Biochemist: How does a nanobody grip a site where greasy strand residues lie among lysines, glutamates and asparagines? The target is a TGS domain-containing protein from a Thermoplasmatales archaeon.

Target: MKIQVKTLPENTIKEYSIQKSSTIEKLFKQMKLKPDAVIALRNNQPIPLTETLQENEEITIIKIASGG

Starting nanobody: EVQLQASGGGFVQPGGSLRLSCAASGAVTNVLYLGWFRQAPGKEREFVSAIIDIFGPTHYYADSVKGRFTISRDNSKNTVYLQMNSLRAEDTATYYCAWELFTPKPVEYEYWGQGTQVTVSS

In silico complex, binder last:
């Protein structure tokens, strides 16, 4: 299945292909993102790692500021 | 409808400073993202700086401007600022601001201001 991923602060959108019924956590692994380094939003609401992704949806990933 | 006005550009010598402003007109609530981008002629638009407010404001900077630029917000005036110090020729670009509202519904709104020109030249 395909999803759209918007990354902030850069505000760029990329399409990802992922297995059906994948969770946010599986998307992060595919993107090589650590779960504690990002926040995922659906419809501008934070969603948990266990949330299942839907076909053709847009997910926003916000990078947590580094240096800390 | 939200309209953004970016201002404060101008001509400055290398090492100089400018302060850009981006003011929103209209009813603005629940702002998620306040960002600055720039685009030089013949180049793609690039990220400069942003404030993202999910659990309180977090400030972000592109590596090329870290330590020289400071983003800030005046909540009472719905205005975001970009203080640009130690300006270099490579900072010459049209600077754009962008706002994105944080809503609990599936509709997302992204707003862009008119650009303001910054020229750094000796």
């Amino acid at each position: 299945m395909k999803i759209q991923v918007k990354t902030l602060p850069e505000n760029t959108i990329k399409e990802y292909s992922i297995q059906k019924s994948s969770t946010i956590e599986k998307l992060f692994k595919q993107m090589k993102l650590k779960p504690d380094a990002v926040i995922a939003l659906r419809n501008n609401q934070p969603i948990p790692l266990t949330e299942t992704l839907q076909e053709n949806e847009e997910i926003t990933i916000i990078k947590i500021a580094s240096g800390g | 409808e939200v309209q953004l006005q970016a201002s404060g550009g101008g001509f400055v010598q290398p090492g100089g400073s400018l302060r850009l402003s981006c003011a929103a007109s209209g009813a603005v609530t629940n702002v998620l993202y306040l960002g600055w981008f720039r685009q030089a002629p013949g180049k793609e638009r690039e990220f400069v700086s942003a404030i993202i407010d999910i659990f309180g404001p977090t400030h972000y900077y592109a590596d090329s401007v870290k330590g020289r630029f400071t983003i800030s917000r005046d909540n009472s005036k719905n205005t975001v600022y970009l203080q640009m110090n130690s300006l270099r020729a490579e900072d010459t670009a049209t600077y754009y601001c962008a706002w994105e509202l944080f809503t609990p519904k599936p509709v997302e709104y992204e707003y862009w201001g008119q650009g303001t020109q910054v020229t750094v030249s000796s």

Structural biologist: Every structure and binding effect here is computed, not measured. With each chain numbered sequentially, the binder's CDR1, CDR2 and framework surround target L8 and P9, CDR2 covers target I39, L41 and I62, and CDR3 meets target K6 and N44. Each mutant is compared with the template, the best design so far.

Biochemist: Is binding lost with Y33G and I52L?

Structural biologist: Yes, predicted binding declines. In the template, both residues touch target L8 and P9, and binder Y33 hydrogen-bonds to that proline's backbone. The mutant has no reliable placement. Losing the ring is a plausible cause, but the mutations aren't separated.

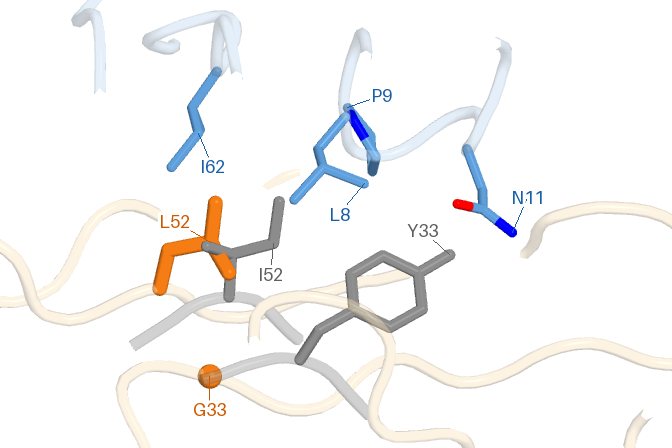
Y33G and I52L by target L8, P9 and I62, with old side chains gray, new ones orange and target residues blue. Throughout, dashed lines are the polar contacts of just the one model drawn; a bond that most other predictions lack is treated as absent in the text.

Biochemist: Does T58R tighten or loosen the modelled complex?

Structural biologist: It tightens it. This CDR2 threonine only grazes target A65, whereas arginine lies against target I64, probably thanks to its longer reach. T58R joins the template.

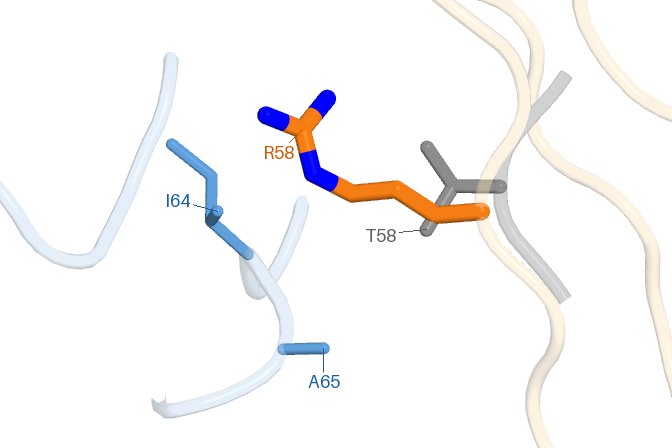
T58R by target I64 and A65.

Biochemist: Up, down or flat: how does F102V affect binding?

Structural biologist: Flat, by prediction. Either side chain at this CDR3 position merely brushes target N44 and Q45, so the ring seems to add little here. The template keeps phenylalanine.

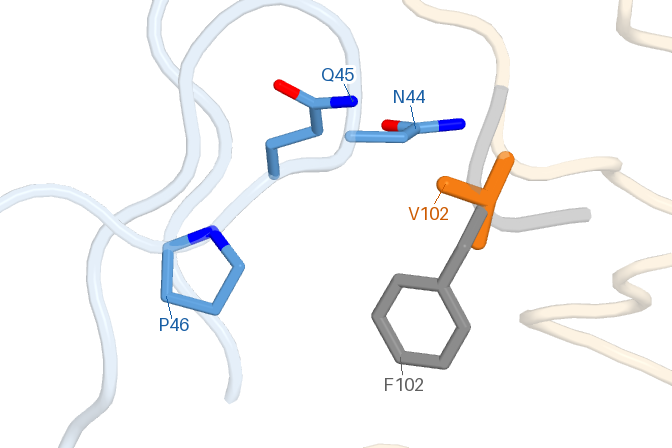
F102V by target N44, Q45 and P46.

Biochemist: Do L32Y, E100I, F102T and Y109F make the binder stick better?

Structural biologist: No, predicted binding is far worse, and no convincing complex forms. In the template, binder L32, E100 and Y109 all meet target N44, and E100 forms a salt bridge with target K6. Isoleucine cannot supply that charge, though any of the four mutations may contribute.

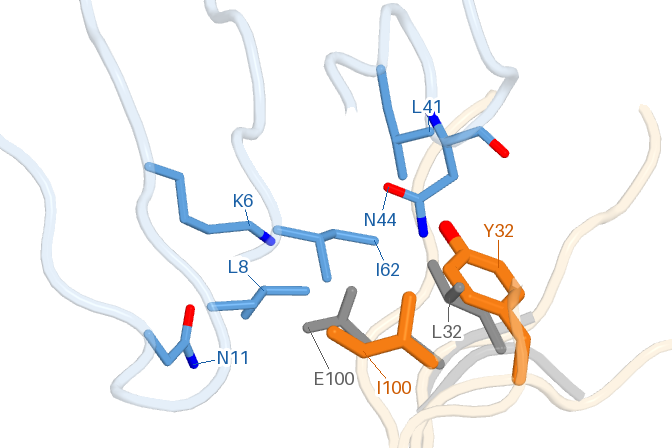
E100I and L32Y, overlaid on the template's pose, by target K6 and N44.

Biochemist: Is binding lost with L34M and P106G?

Structural biologist: No, a gain is predicted, and both enter the template. Neither residue at CDR1 position 34 steadily touches the target, and the new CDR3 glycine only skims target N43. Glycine may let the loop resettle: binder E108 now pairs with target K6, while contacts around target N44 are exchanged. Methionine's share is unknown.

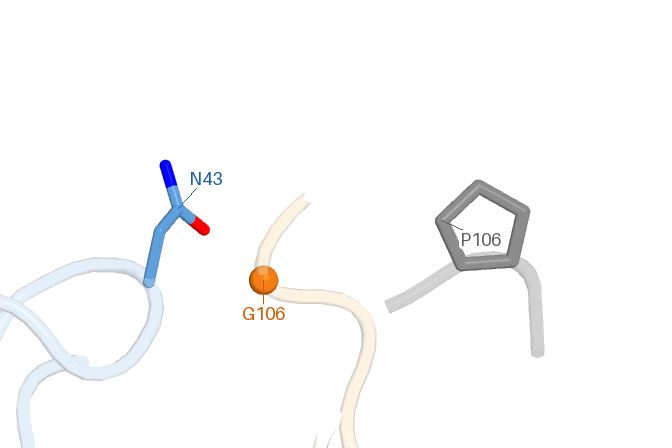
P106G by target N43, with the old binder overlaid on the new pose.

Biochemist: Does E100D tighten or loosen the modelled complex?

Structural biologist: It loosens it. Both acids pair with target K6, but binder F37 loses contact with target E10. The shorter side chain may strain this template's fit.

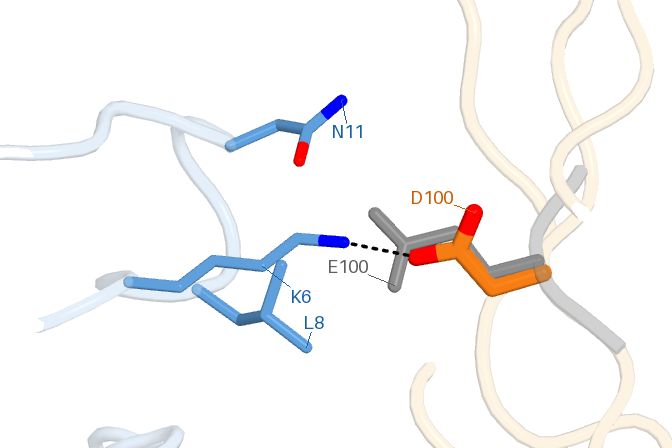
E100D by target K6, L8 and N11.

Biochemist: Up, down or flat for L32I with G106I?

Structural biologist: Sharply down in the prediction. Binder I106 gains packing against target N43, but position 32 loses its light touches on target L8, L41 and I62, and binder F37 leaves target N11. These small shifts don't readily explain so large a drop.

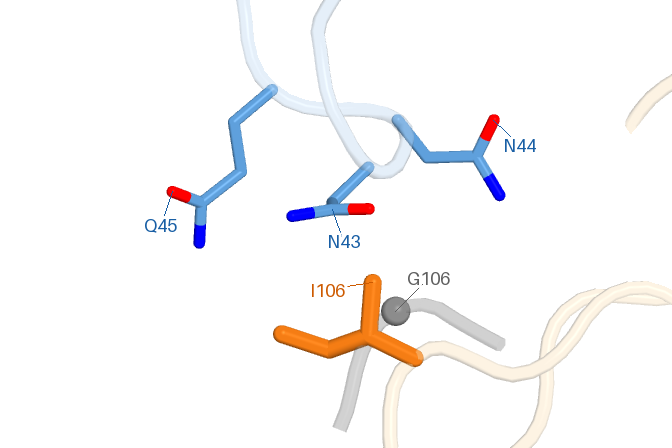
G106I by target N43, N44 and Q45.

Biochemist: Does E108L make it stick better?

Structural biologist: Yes, predicted binding improves. The CDR3 glutamate pairs with target K6 but also sits near target E58, a like charge. Leucine only grazes target K6 and T60, and binder E110 takes over the salt bridge. Relief of repulsion is the likely benefit, and E108L is kept.

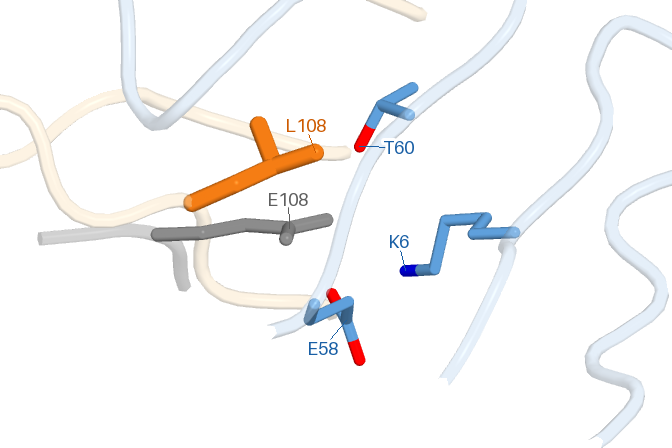
E108L by target K6, E58 and T60.

Biochemist: Is binding lost with E100D and F102V together?

Structural biologist: Yes, it is predicted to decline. The bridge to target K6 survives, but binder F102 now rests on target N43 and N44, and valine reaches only the latter. E100D alone is unfavorable on an earlier template, so valine may not be responsible.

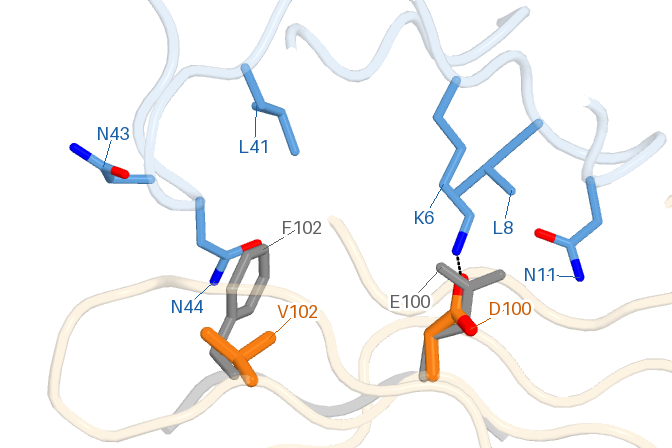
E100D and F102V by target K6, N43 and N44.

Biochemist: Does Y33P tighten or loosen the modelled complex?

Structural biologist: It loosens it greatly, leaving no credible pose. Proline presumably cannot replace tyrosine's cover of target L8 and P9 or its hydrogen bond, and may also distort CDR1.

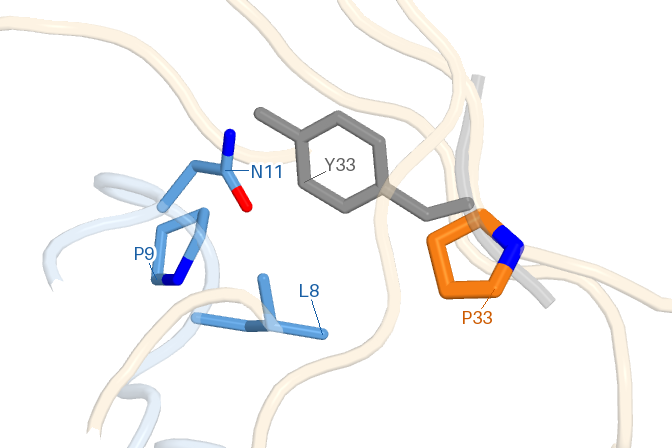
Y33P, overlaid on the template's pose, by target L8, P9 and N11.

Biochemist: Up, down or flat for I54F, F55R, P57V and E100D?

Structural biologist: Up, by prediction, and all four carry forward. In CDR2, F54 keeps isoleucine's contacts with target I39, L41 and I62 and adds P46. Binder R55 holds target P46 but gives up I39, while binder V57 makes no lasting contact. Binder D100 retains target K6 and gains a hydrogen bond to N11. The ring may fill the hydrophobic patch better, but no mutation earns sole credit.

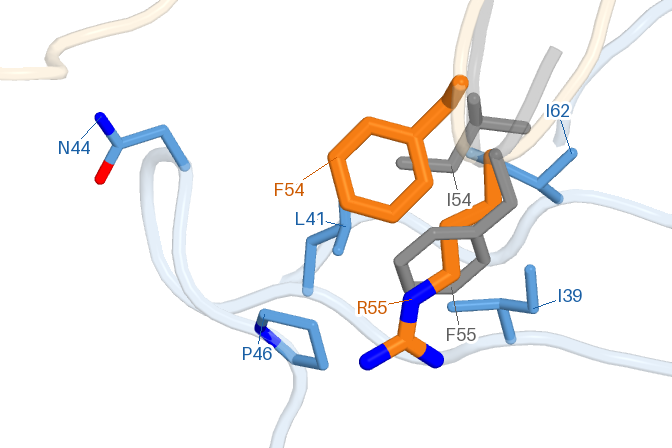
I54F and F55R by target I39, L41, P46 and I62.

Biochemist: Does F54L make it stick better?

Structural biologist: No, predicted binding is far worse. Leucine keeps target I39 and L41 but loses P46 and I62. This single change suggests that being greasy isn't enough: this template needs the ring's breadth to span the patch.

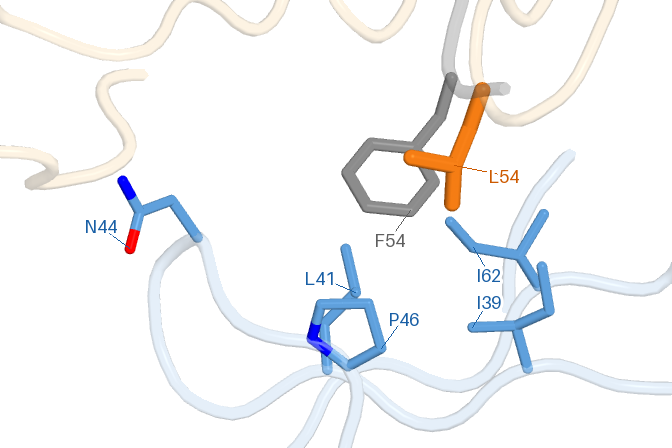
F54L by target I39, L41, P46 and I62.

Biochemist: Is binding lost with R58P and F102K?

Structural biologist: Yes, the predicted loss is large. Lysine preserves packing on target N43 and N44 and adds a hydrogen bond to the N43 backbone, but proline abandons arginine's contact with target I64. That loss, or a kinked CDR2, could outweigh the new bond, although lysine isn't cleared.

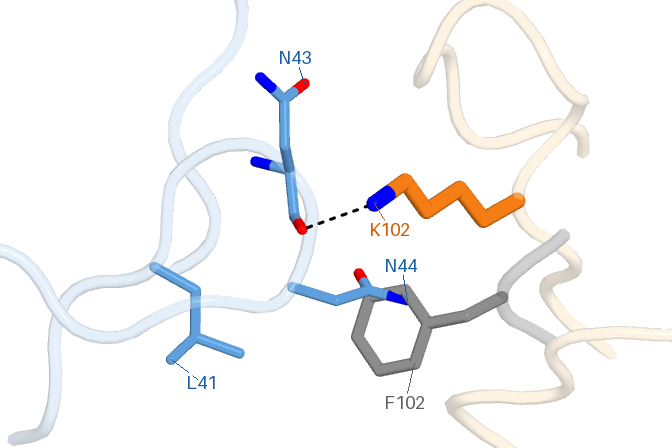
F102K by target L41, N43 and N44.

Biochemist: Do F54Y, D100M, G106S and E110Y tighten or loosen the modelled complex?

Structural biologist: They loosen it severely, and no dependable pose emerges. Both acids that pair with target K6 disappear, a hydroxyl is added to the ring covering the hydrophobic patch, and serine replaces a glycine whose backbone bonds to that of target N44. Each could hurt.

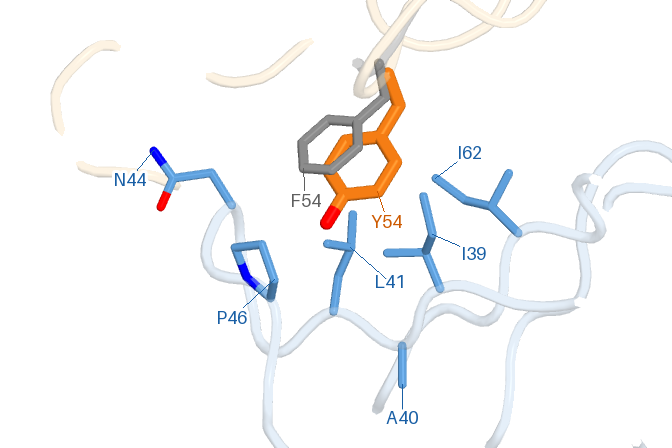
F54Y, overlaid on the template's pose, by target I39, L41, P46 and I62.

Biochemist: Up, down or flat for Y33H, R55V, G106L and L108F?

Structural biologist: Far down in the prediction, with a shifted pose. Histidine loses the hydrogen bond to target P9, and valine leaves target P46. Binder L106 still bonds to target N44, while binder F108 trades target K6 for L8, L41, T60 and I62. The new hydrophobic contacts apparently don't repay the disrupted ones.

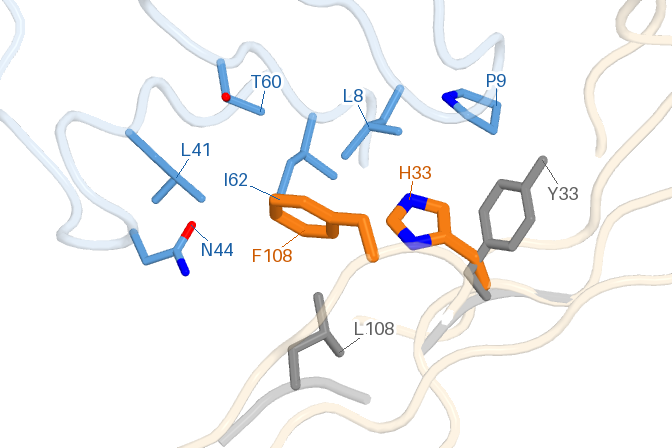
Y33H and L108F by target L8, P9, L41 and I62, with the old binder overlaid on the new pose.

Biochemist: Do D100H and F102W make it stick better?

Structural biologist: No, binding is expected to be much weaker. Histidine still hydrogen-bonds to target N11 and touches K6, but the salt bridge is gone. Tryptophan exchanges target N43 for L41. I suspect the missing charge, though the added bulk may matter too.

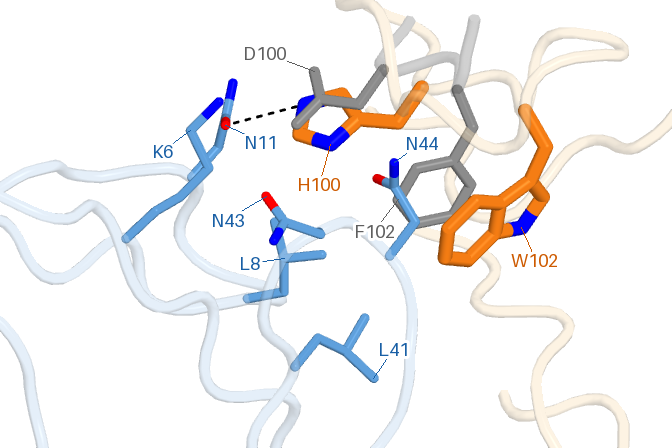
D100H and F102W by target K6, N11, L41 and N44.

Biochemist: Is binding lost with Y33K?

Structural biologist: Yes, predicted binding falls steeply, with no trustworthy placement. Tyrosine lies against target L8, P9 and N11, and a flexible, charged lysine is probably a poor substitute on that partly nonpolar surface.

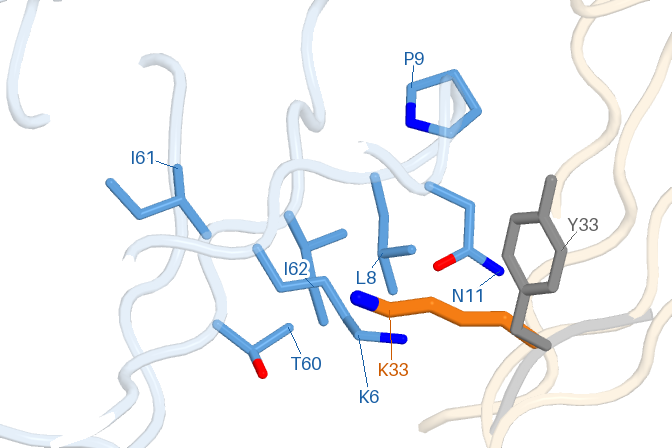
Y33K, overlaid on the template's pose, by target L8, P9 and N11.

Biochemist: Do Y33F, A50R, F54L and L108Y tighten or loosen the modelled complex?

Structural biologist: They loosen it drastically, and the pose is uncertain. Phenylalanine lacks the hydroxyl for bonding to target P9, arginine may crowd a spot where alanine just reaches that proline, and tyrosine replaces a leucine resting on target K6. F54L is damaging alone, so this doesn't tell us what the hydroxyl is worth.

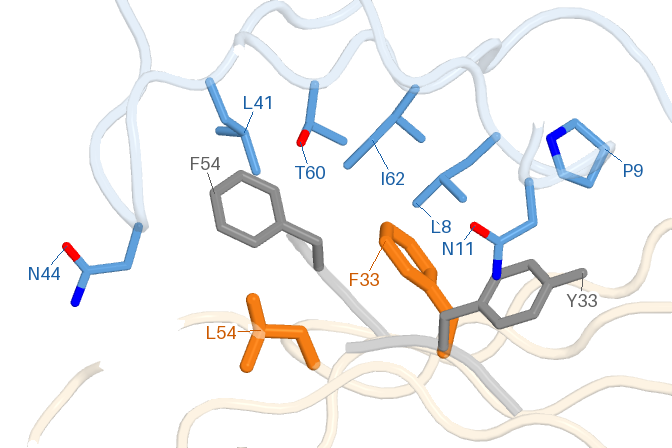
F54L and Y33F, overlaid on the template's pose, by target L8, P9, L41 and I62.

Biochemist: Up, down or flat for D100I?

Structural biologist: Far down, by prediction, with no well-defined complex. Isoleucine can make neither aspartate's salt bridge to target K6 nor its hydrogen bond to target N11, which argues that this polar pairing matters.

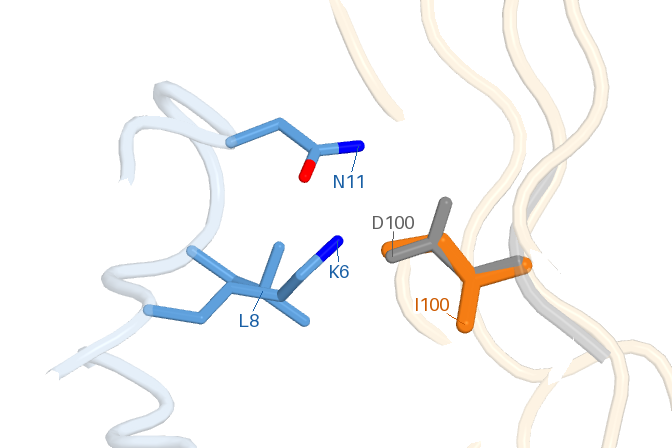
D100I, overlaid on the template's pose, by target K6, L8 and N11.

Biochemist: Which design comes out best overall?

Structural biologist: The template carrying L34M, I54F, F55R, P57V, T58R, E100D, P106G and E108L. Its interface is confidently modelled, and its predicted binding is far better than at the start.

Final nanobody: EVQLQASGGGFVQPGGSLRLSCAASGAVTNVLYMGWFRQAPGKEREFVSAIIDFRGVRHYYADSVKGRFTISRDNSKNTVYLQMNSLRAEDTATYYCAWDLFTPKGVLYEYWGQGTQVTVSS

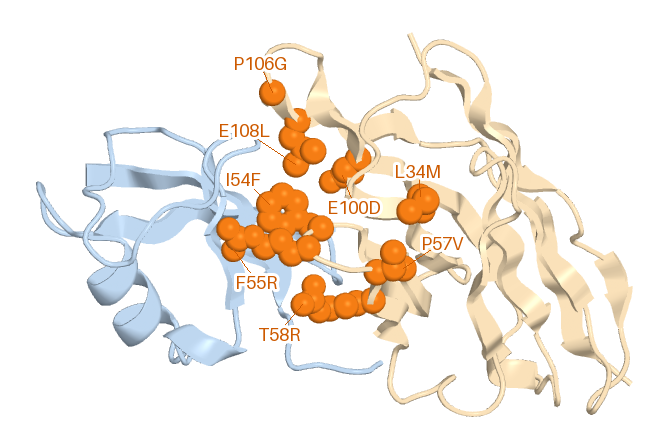
The final complex, with the target pale blue, the binder pale orange and side chains that differ from the start as orange spheres.

Biochemist: So what does this target want from a binder?

Structural biologist: The predictions favor two aromatic anchors: binder Y33, covering target L8 and P9 and bonding to the P9 backbone, and binder F54, spanning target I39, L41, P46 and I62. Binder F37, F47, I52 and Y60 complete the wrap around target P9 and its neighbors, and a long side chain at binder 58 reaches target I64.

They also favor an acid at binder 100 facing target K6, supported by binder E110, with an uncharged residue at binder 108 near target E58. Glycine seems to suit binder 106, though it is never varied alone. They disfavor removing the tyrosine at binder 33, shrinking binder 54 to leucine, or giving up the charge at binder 100.